# Fitting a helical minibinder to NusB

The site on NusB, a transcription antitermination factor from a Clostridiales bacterium, poses a problem of mixed chemistry. Aromatic rings lie among hydroxyl groups and charged side chains, so a binder has to cover greasy surface without leaving the neighbouring polar groups short of partners.

Target sequence: MRSAAREVVFKYIFSRNFNGEDPALYRSLCEEFKLKGDSKIFADKLLKTVISHNDEILKEIESLVVGYKLDRIYNADRCLLVMAIAELKYMDTPVAVVIDEAVVLAGTYSTDKSVDFVNGVLAKYAADLKCTK

Starting binder, 70 residues: SEEREELLVEATLLGMRYARALRRAGLPPEESEELLRAQEDEARRLAEEEGIDFDEALPEKFRAGIEAIQ

Nothing here was measured; every structure and outcome is a computed prediction.

## 1. P29W

Given P29W, the binder was predicted to bind far worse. Its Pro29, in helix 2, had rested against the target's Arg72, Ile73 and Tyr74, and with tryptophan no reliable complex emerged. The indole was probably too bulky for so close an approach.

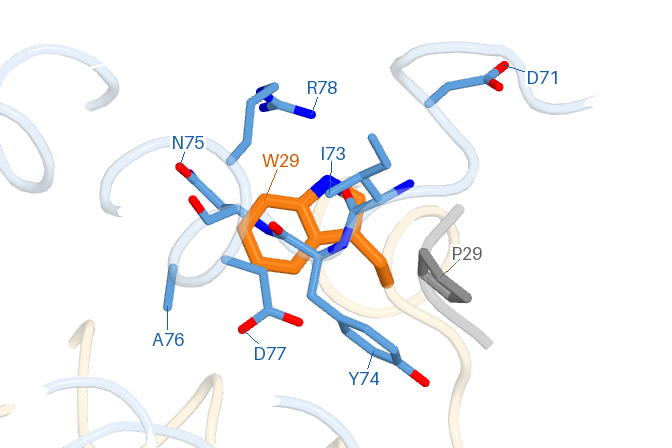
P29W on the earlier pose near target Ile73 and Tyr74, with the old side chain gray, the new one orange and target residues blue. Only one of the repeated predictions is pictured each time, with dashes for its possible hydrogen bonds; some don't hold up in repeat predictions, and the text doesn't count them.

## 2. L8E + R23S

The binder was altered by L8E + R23S, and its predicted grip loosened greatly. In helix 1, Leu8 had touched the target's Leu25. Binder Arg23 had lain against target Tyr74, Ser110 and Thr111, hydrogen-bonded to Ser110 and Ser114, and formed a salt bridge with Asp77.

The variant could not be placed with confidence. Glutamate suits a leucine neighbour poorly and serine has little reach, so either edit could have been responsible.

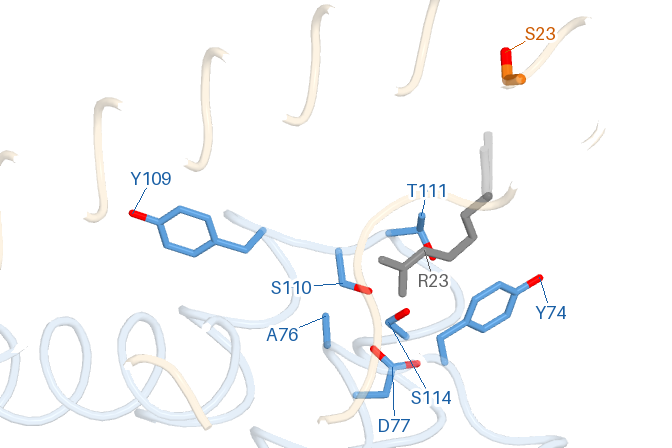
R23S on the earlier pose, near target Tyr74, Asp77, Ser110 and Ser114.

## 3. L8Y + R23F

Set against the running best, L8Y + R23F was computed to bind far more weakly, with no dependable docking. Tyrosine may have crowded the target's Leu25, while phenylalanine could not replace the binder arginine's bonds to target Asp77, Ser110 and Ser114. The two effects could not be separated.

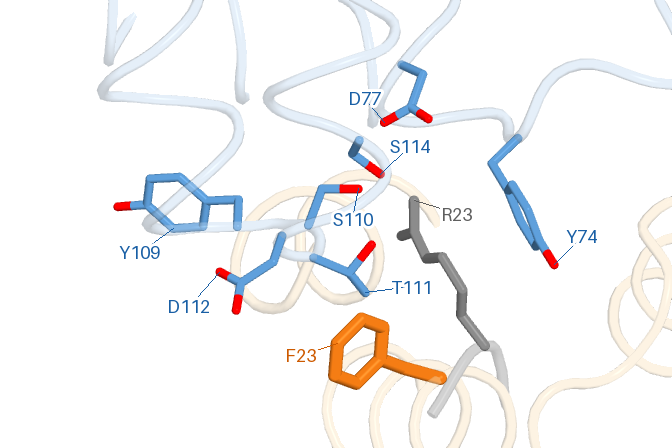
R23F on the earlier pose, near target Tyr74, Asp77, Ser110 and Ser114.

## 4. E30V + L58F

E30V + L58F appeared to impair predicted binding severely, leaving the binder's position uncertain. Its Glu30, in helix 2, had only grazed the target's Asp71, and its Leu58, in helix 3, had grazed target Phe18 and Asn19. Such faint contacts did not explain the loss, though either edit might have disturbed the binder's fold.

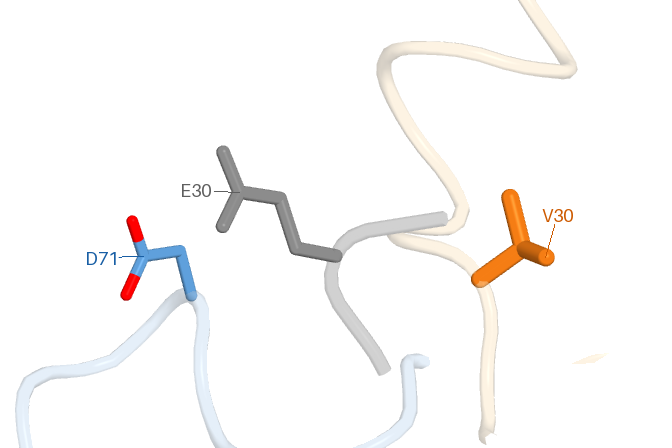
E30V on the earlier pose, beside target Asp71.

## 5. F54I

With F54I, the binder was expected to bind worse. Its Phe54, in helix 3, had brushed the target's Phe18 and Asn19, whereas isoleucine brushed only Asn19. The larger ring may have helped enclose target Phe18 or supported the binder's core.

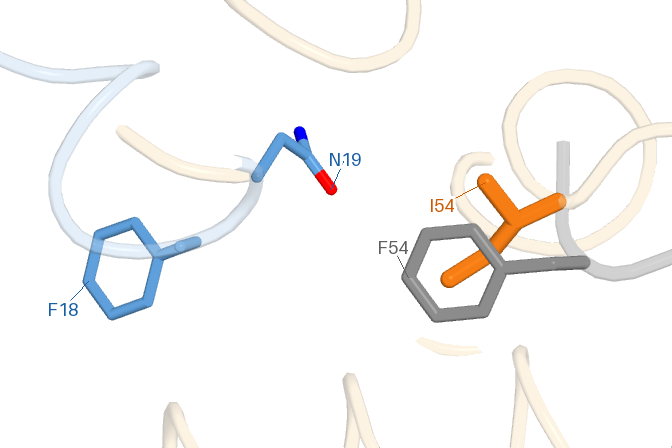
F54I beside target Phe18 and Asn19.

## 6. P29I

P29I loosened the modelled grip drastically. The binder's proline had fitted against target Arg72, Ile73 and Tyr74, but isoleucine gave no trustworthy complex. Together with the tryptophan result, this suggested that space mattered more here than added hydrophobic surface.

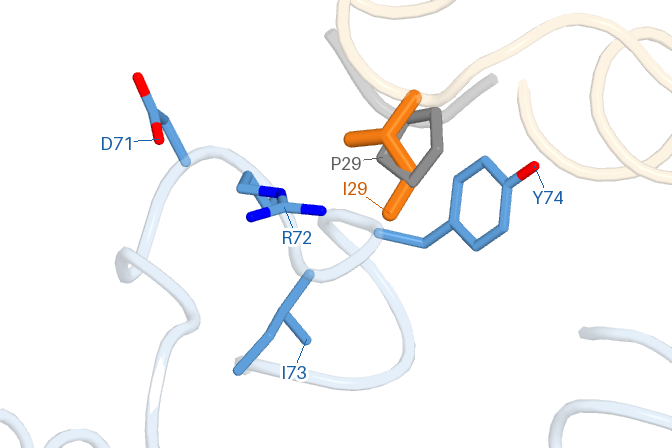
P29I on the earlier pose, near target Arg72, Ile73 and Tyr74.

## 7. L58A

Compared with the running best, the L58A variant was predicted to bind more weakly. Alanine gave up the light touch of binder Leu58 on the target's Phe18 and Asn19.

Farther away, binder Arg4 lost its salt bridge to target Asp22. Binder Arg23 lost its bonds to target Asp77 and Ser114, while gaining a hydrogen bond to the Tyr109 backbone. These distant changes suggested that the leucine helped hold the helices in position.

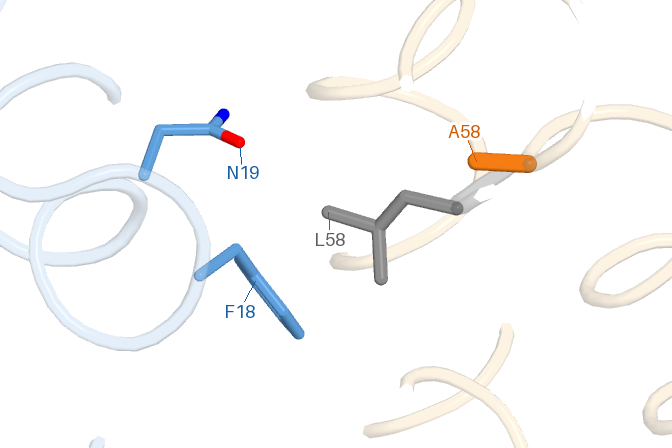
L58A beside target Phe18 and Asn19.

## 8. E40V

E40V appeared to improve predicted binding and became the running best. The binder's Glu40, in helix 2, had pressed against the target's Phe18, while valine only skimmed Phe18 and Asn19. Extra contact therefore did not explain the gain. More plausibly, it helped to remove a carboxylate from beside an aromatic ring, where the charge would be poorly solvated.

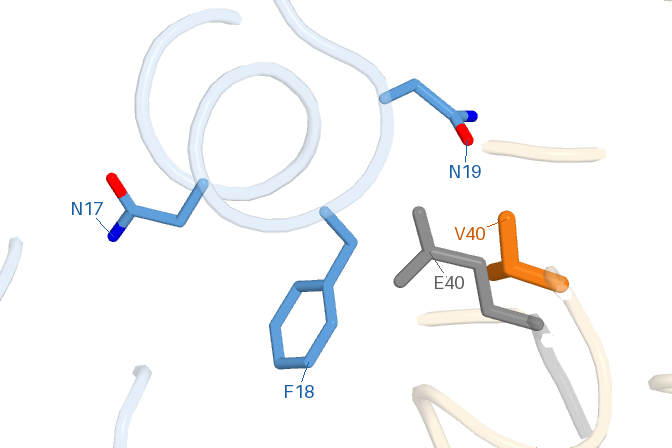
E40V near target Asn17, Phe18 and Asn19.

## 9. P29A

Given P29A, the binder was predicted to bind better, and this edit was carried forward with E40V. Alanine kept proline's contacts with the target's Arg72, Ile73 and Tyr74. Next door, binder Glu30 gained a backbone-to-backbone hydrogen bond with target Asp71, although binder Val9 lost contact with target Ser28. The small methyl group may have let helix 2 settle against this loop, where larger residues had not been tolerated.

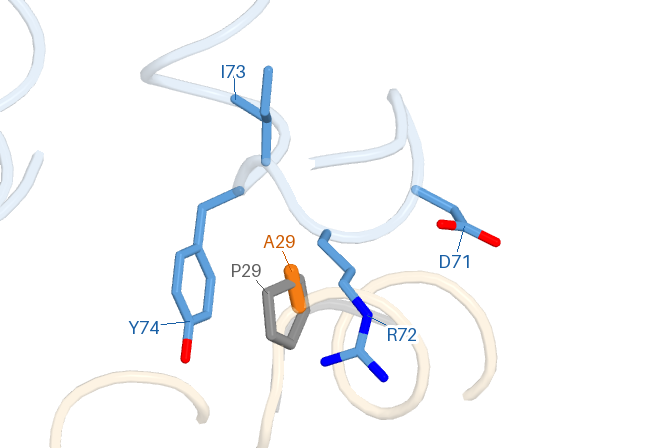
P29A near target Asp71, Arg72, Ile73 and Tyr74.

## 10. M16L + R23Q

The binder was altered by M16L + R23Q, which tightened its predicted grip and gave a new running best. In helix 1, Leu16 kept methionine's contacts with the target's Phe10, Phe14 and Tyr109 but no longer reached Lys11.

Binder Gln23 gave up the salt bridge to target Asp77, stayed against Tyr74 and Thr111, and hydrogen-bonded to Thr111 as well as Ser110 and Ser114. Binder Ser32 also came into contact with target Tyr74. An amide can both donate and accept hydrogen bonds, which suits a hydroxyl-rich patch, and leucine suits aromatic neighbours. Neither edit was tried alone, so the gain belonged to the pair.

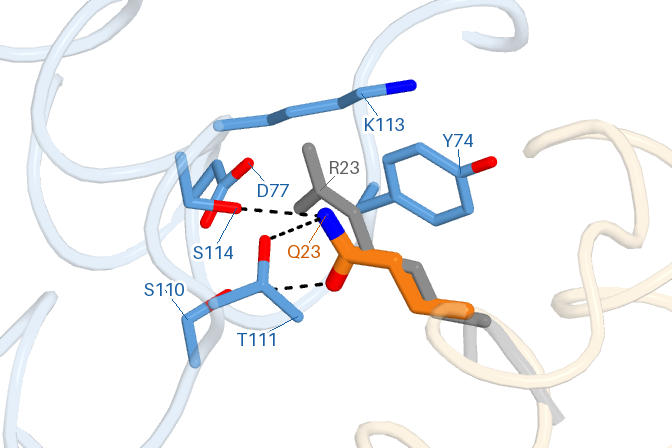
R23Q near target Tyr74, Asp77, Ser110, Thr111 and Ser114.

## 11. E5R

Next to the running best, E5R was computed to bind far more weakly, with no convincing placement. The binder's Glu5, in helix 1, had formed a salt bridge with the target's Arg27 and touched Ser28, despite lying near the like-charged Glu31. Reversing the charge probably turned attraction to target Arg27 into repulsion, which any pairing with Glu31 did not offset.

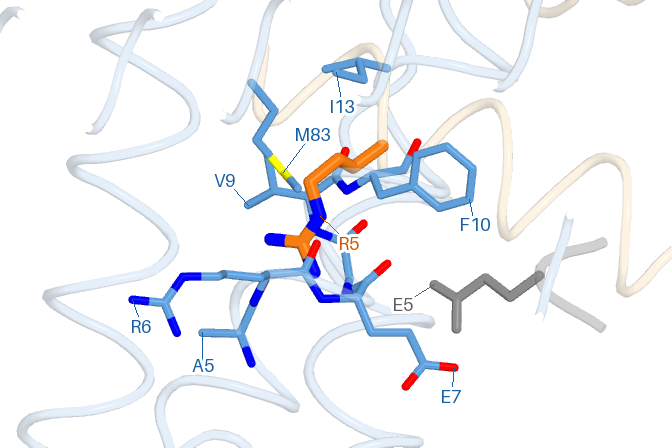
E5R on the earlier pose, with target residues including Arg6, Glu7 and Phe10.

## 12. E33D

E33D appeared to impair predicted binding heavily, and the docking became uncertain. The binder's Glu33, in helix 2, had lain along the target's Phe18, hydrogen-bonded to Asn75 and formed a salt bridge with Arg78. Aspartate keeps the charge but is one methylene shorter and less comfortable in a helix, so it probably could not hold that arrangement.

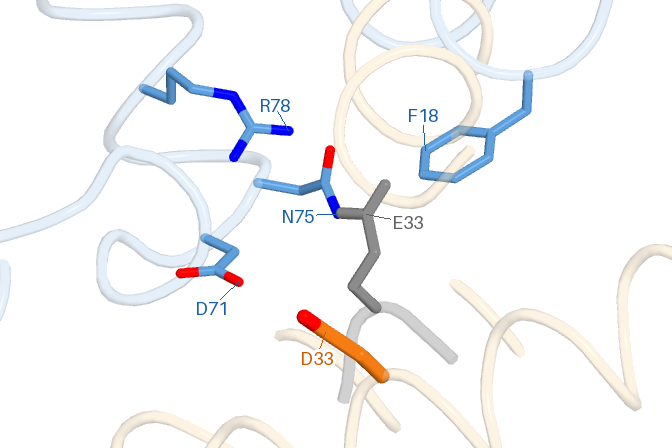
E33D on the earlier pose, near target Phe18, Asn75 and Arg78.

## 13. A29P

With A29P, the binder was expected to bind about as before, and alanine stayed. Proline met the same target residues, Arg72, Ile73 and Tyr74, and binder Val9 regained contact with target Ser28. Alanine's earlier advantage did not show with Leu16 and Gln23 in the binder, so compactness looked like the firmer requirement.

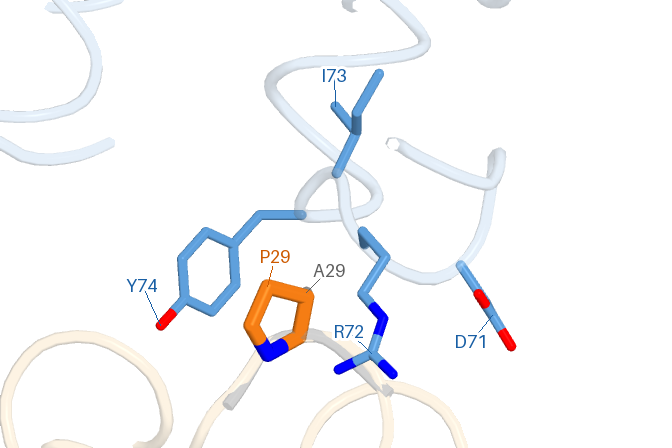
A29P near target Arg72, Ile73 and Tyr74.

## 14. L36N

L36N loosened the modelled grip sharply. The binder's Leu36, in helix 2, had nestled against the target's Phe14 and Phe18, and asparagine yielded no reliable complex. Those rings offer an amide no good hydrogen-bond partners, so burying it there was probably costly.

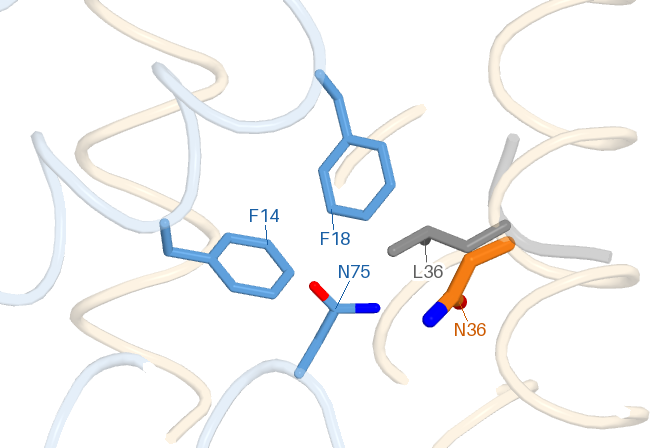
L36N on the earlier pose, near target Phe14 and Phe18.

## 15. R4K

The R4K variant and the running best were predicted to bind about equally, and arginine was retained. Binder Arg4, early in helix 1, had formed a salt bridge with the target's Asp22. Lysine made no lasting contact, while binder Val9 picked up target Ser28. The bridge seemed to be worth little, as is common for ion pairs at an interface's edge.

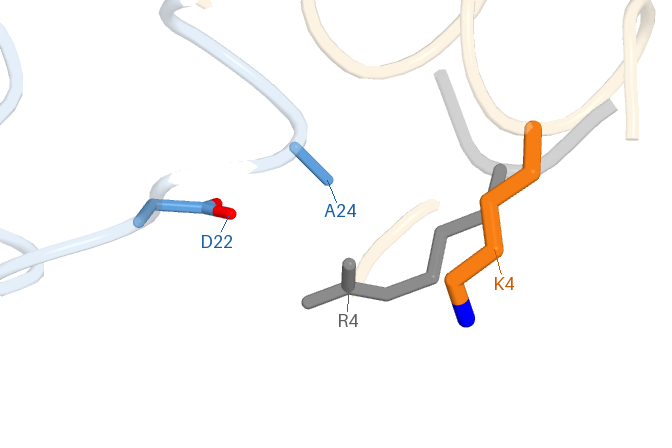
R4K near target Asp22 and Ala24.

## 16. L8I

L8I appeared to have little effect on predicted binding and was not kept. Like leucine, the binder's isoleucine sat against target Ala24 and Leu25, though binder Glu5 lost contact with target Ser28. This patch apparently accepted either aliphatic shape.

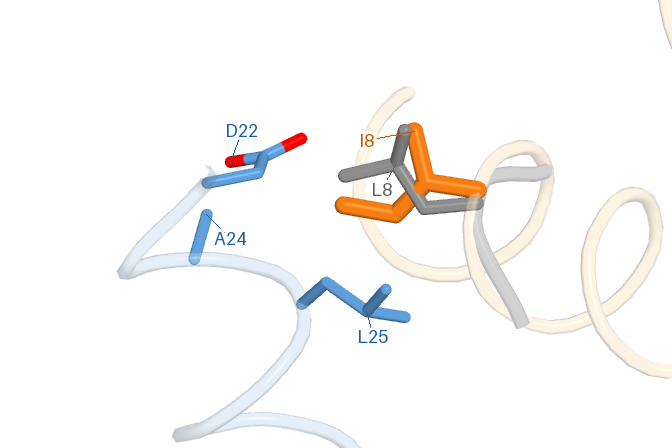
L8I near target Ala24 and Leu25.

## 17. T12V + R37K

Given T12V + R37K, the binder was predicted to bind far worse and could not be confidently docked. Its Thr12, in helix 1, had touched the target's Lys11, and its Arg37, in helix 2, had lain against target Phe18. Valine removes a hydroxyl near a charged residue, and lysine lacks arginine's flat group for lying against a ring. Either loss could have mattered.

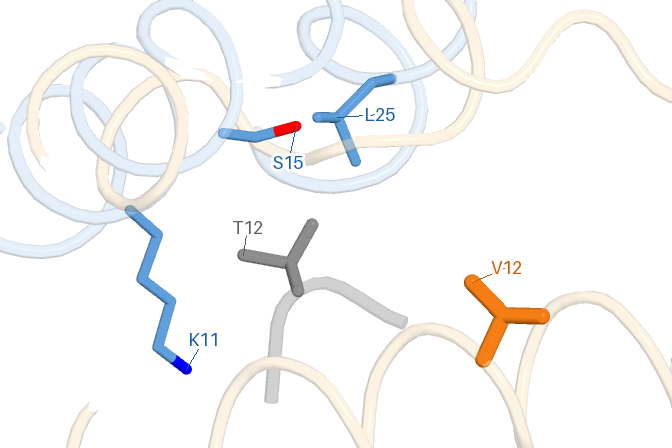
T12V on the earlier pose, near target Lys11, Ser15 and Leu25.

## 18. T12V + A29P

The binder was altered by T12V + A29P, and its predicted grip loosened greatly, with no dependable complex. Before the edits, its Thr12 had met target Lys11, and its Ala29 had met target Arg72, Ile73 and Tyr74.

A29P alone had made little difference, which pointed to T12V, although that edit was never tried singly. Valine is about threonine's size, so the hydroxyl may have mattered, but the contacts showed no hydrogen bond to the target to confirm it.

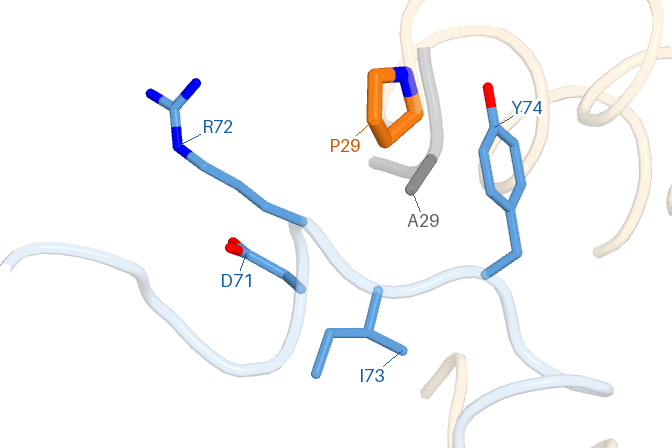
A29P on the earlier pose, near target Arg72, Ile73 and Tyr74.

## What this target wants from a binder

The overall best was design 10, carrying M16L + R23Q + P29A + E40V. It was predicted to bind far better than the start, with a confidently modelled interface.

Final sequence: SEEREELLVEATLLGLRYARALQRAGLPAEESEELLRAQVDEARRLAEEEGIDFDEALPEKFRAGIEAIQ

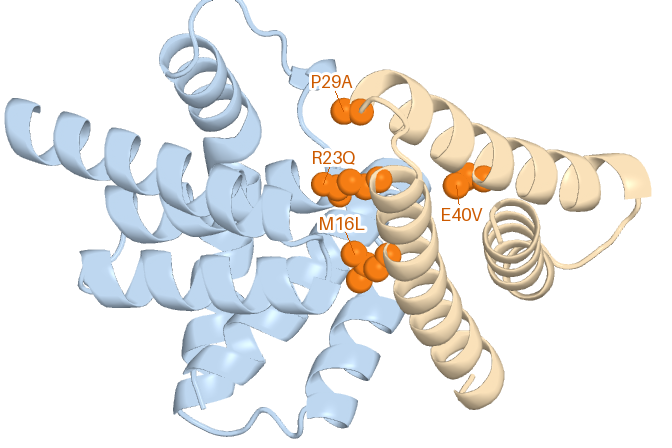
The final complex, with the target pale blue, the binder pale orange and side chains that differ from the start as orange spheres.

The predictions favored nonpolar cover for the target's aromatic patch. Binder Leu16, Ala19 and Leu36 met target Phe14, while binder Leu36 and Arg37 met target Phe18. Nearby, the binder did better with valine than glutamate at 40, and with Phe54 and Leu58 left intact. Its position 8 took leucine or isoleucine against target Ala24 and Leu25.

At the polar patches, they favored the right reach and charge: binder Glu33 for target Asn75 and Arg78, and binder Glu5 for target Arg27. Binder Gln23, introduced alongside Leu16, engaged the target's Ser110, Thr111 and Ser114. Binder position 29 needed a compact residue, alanine or proline, against target Arg72 to Tyr74.

On the binder, the predictions argued against bulk at 29, a polar amide at 36, a shorter acid at 33, a positive charge at 5 and, less certainly, valine in place of Thr12.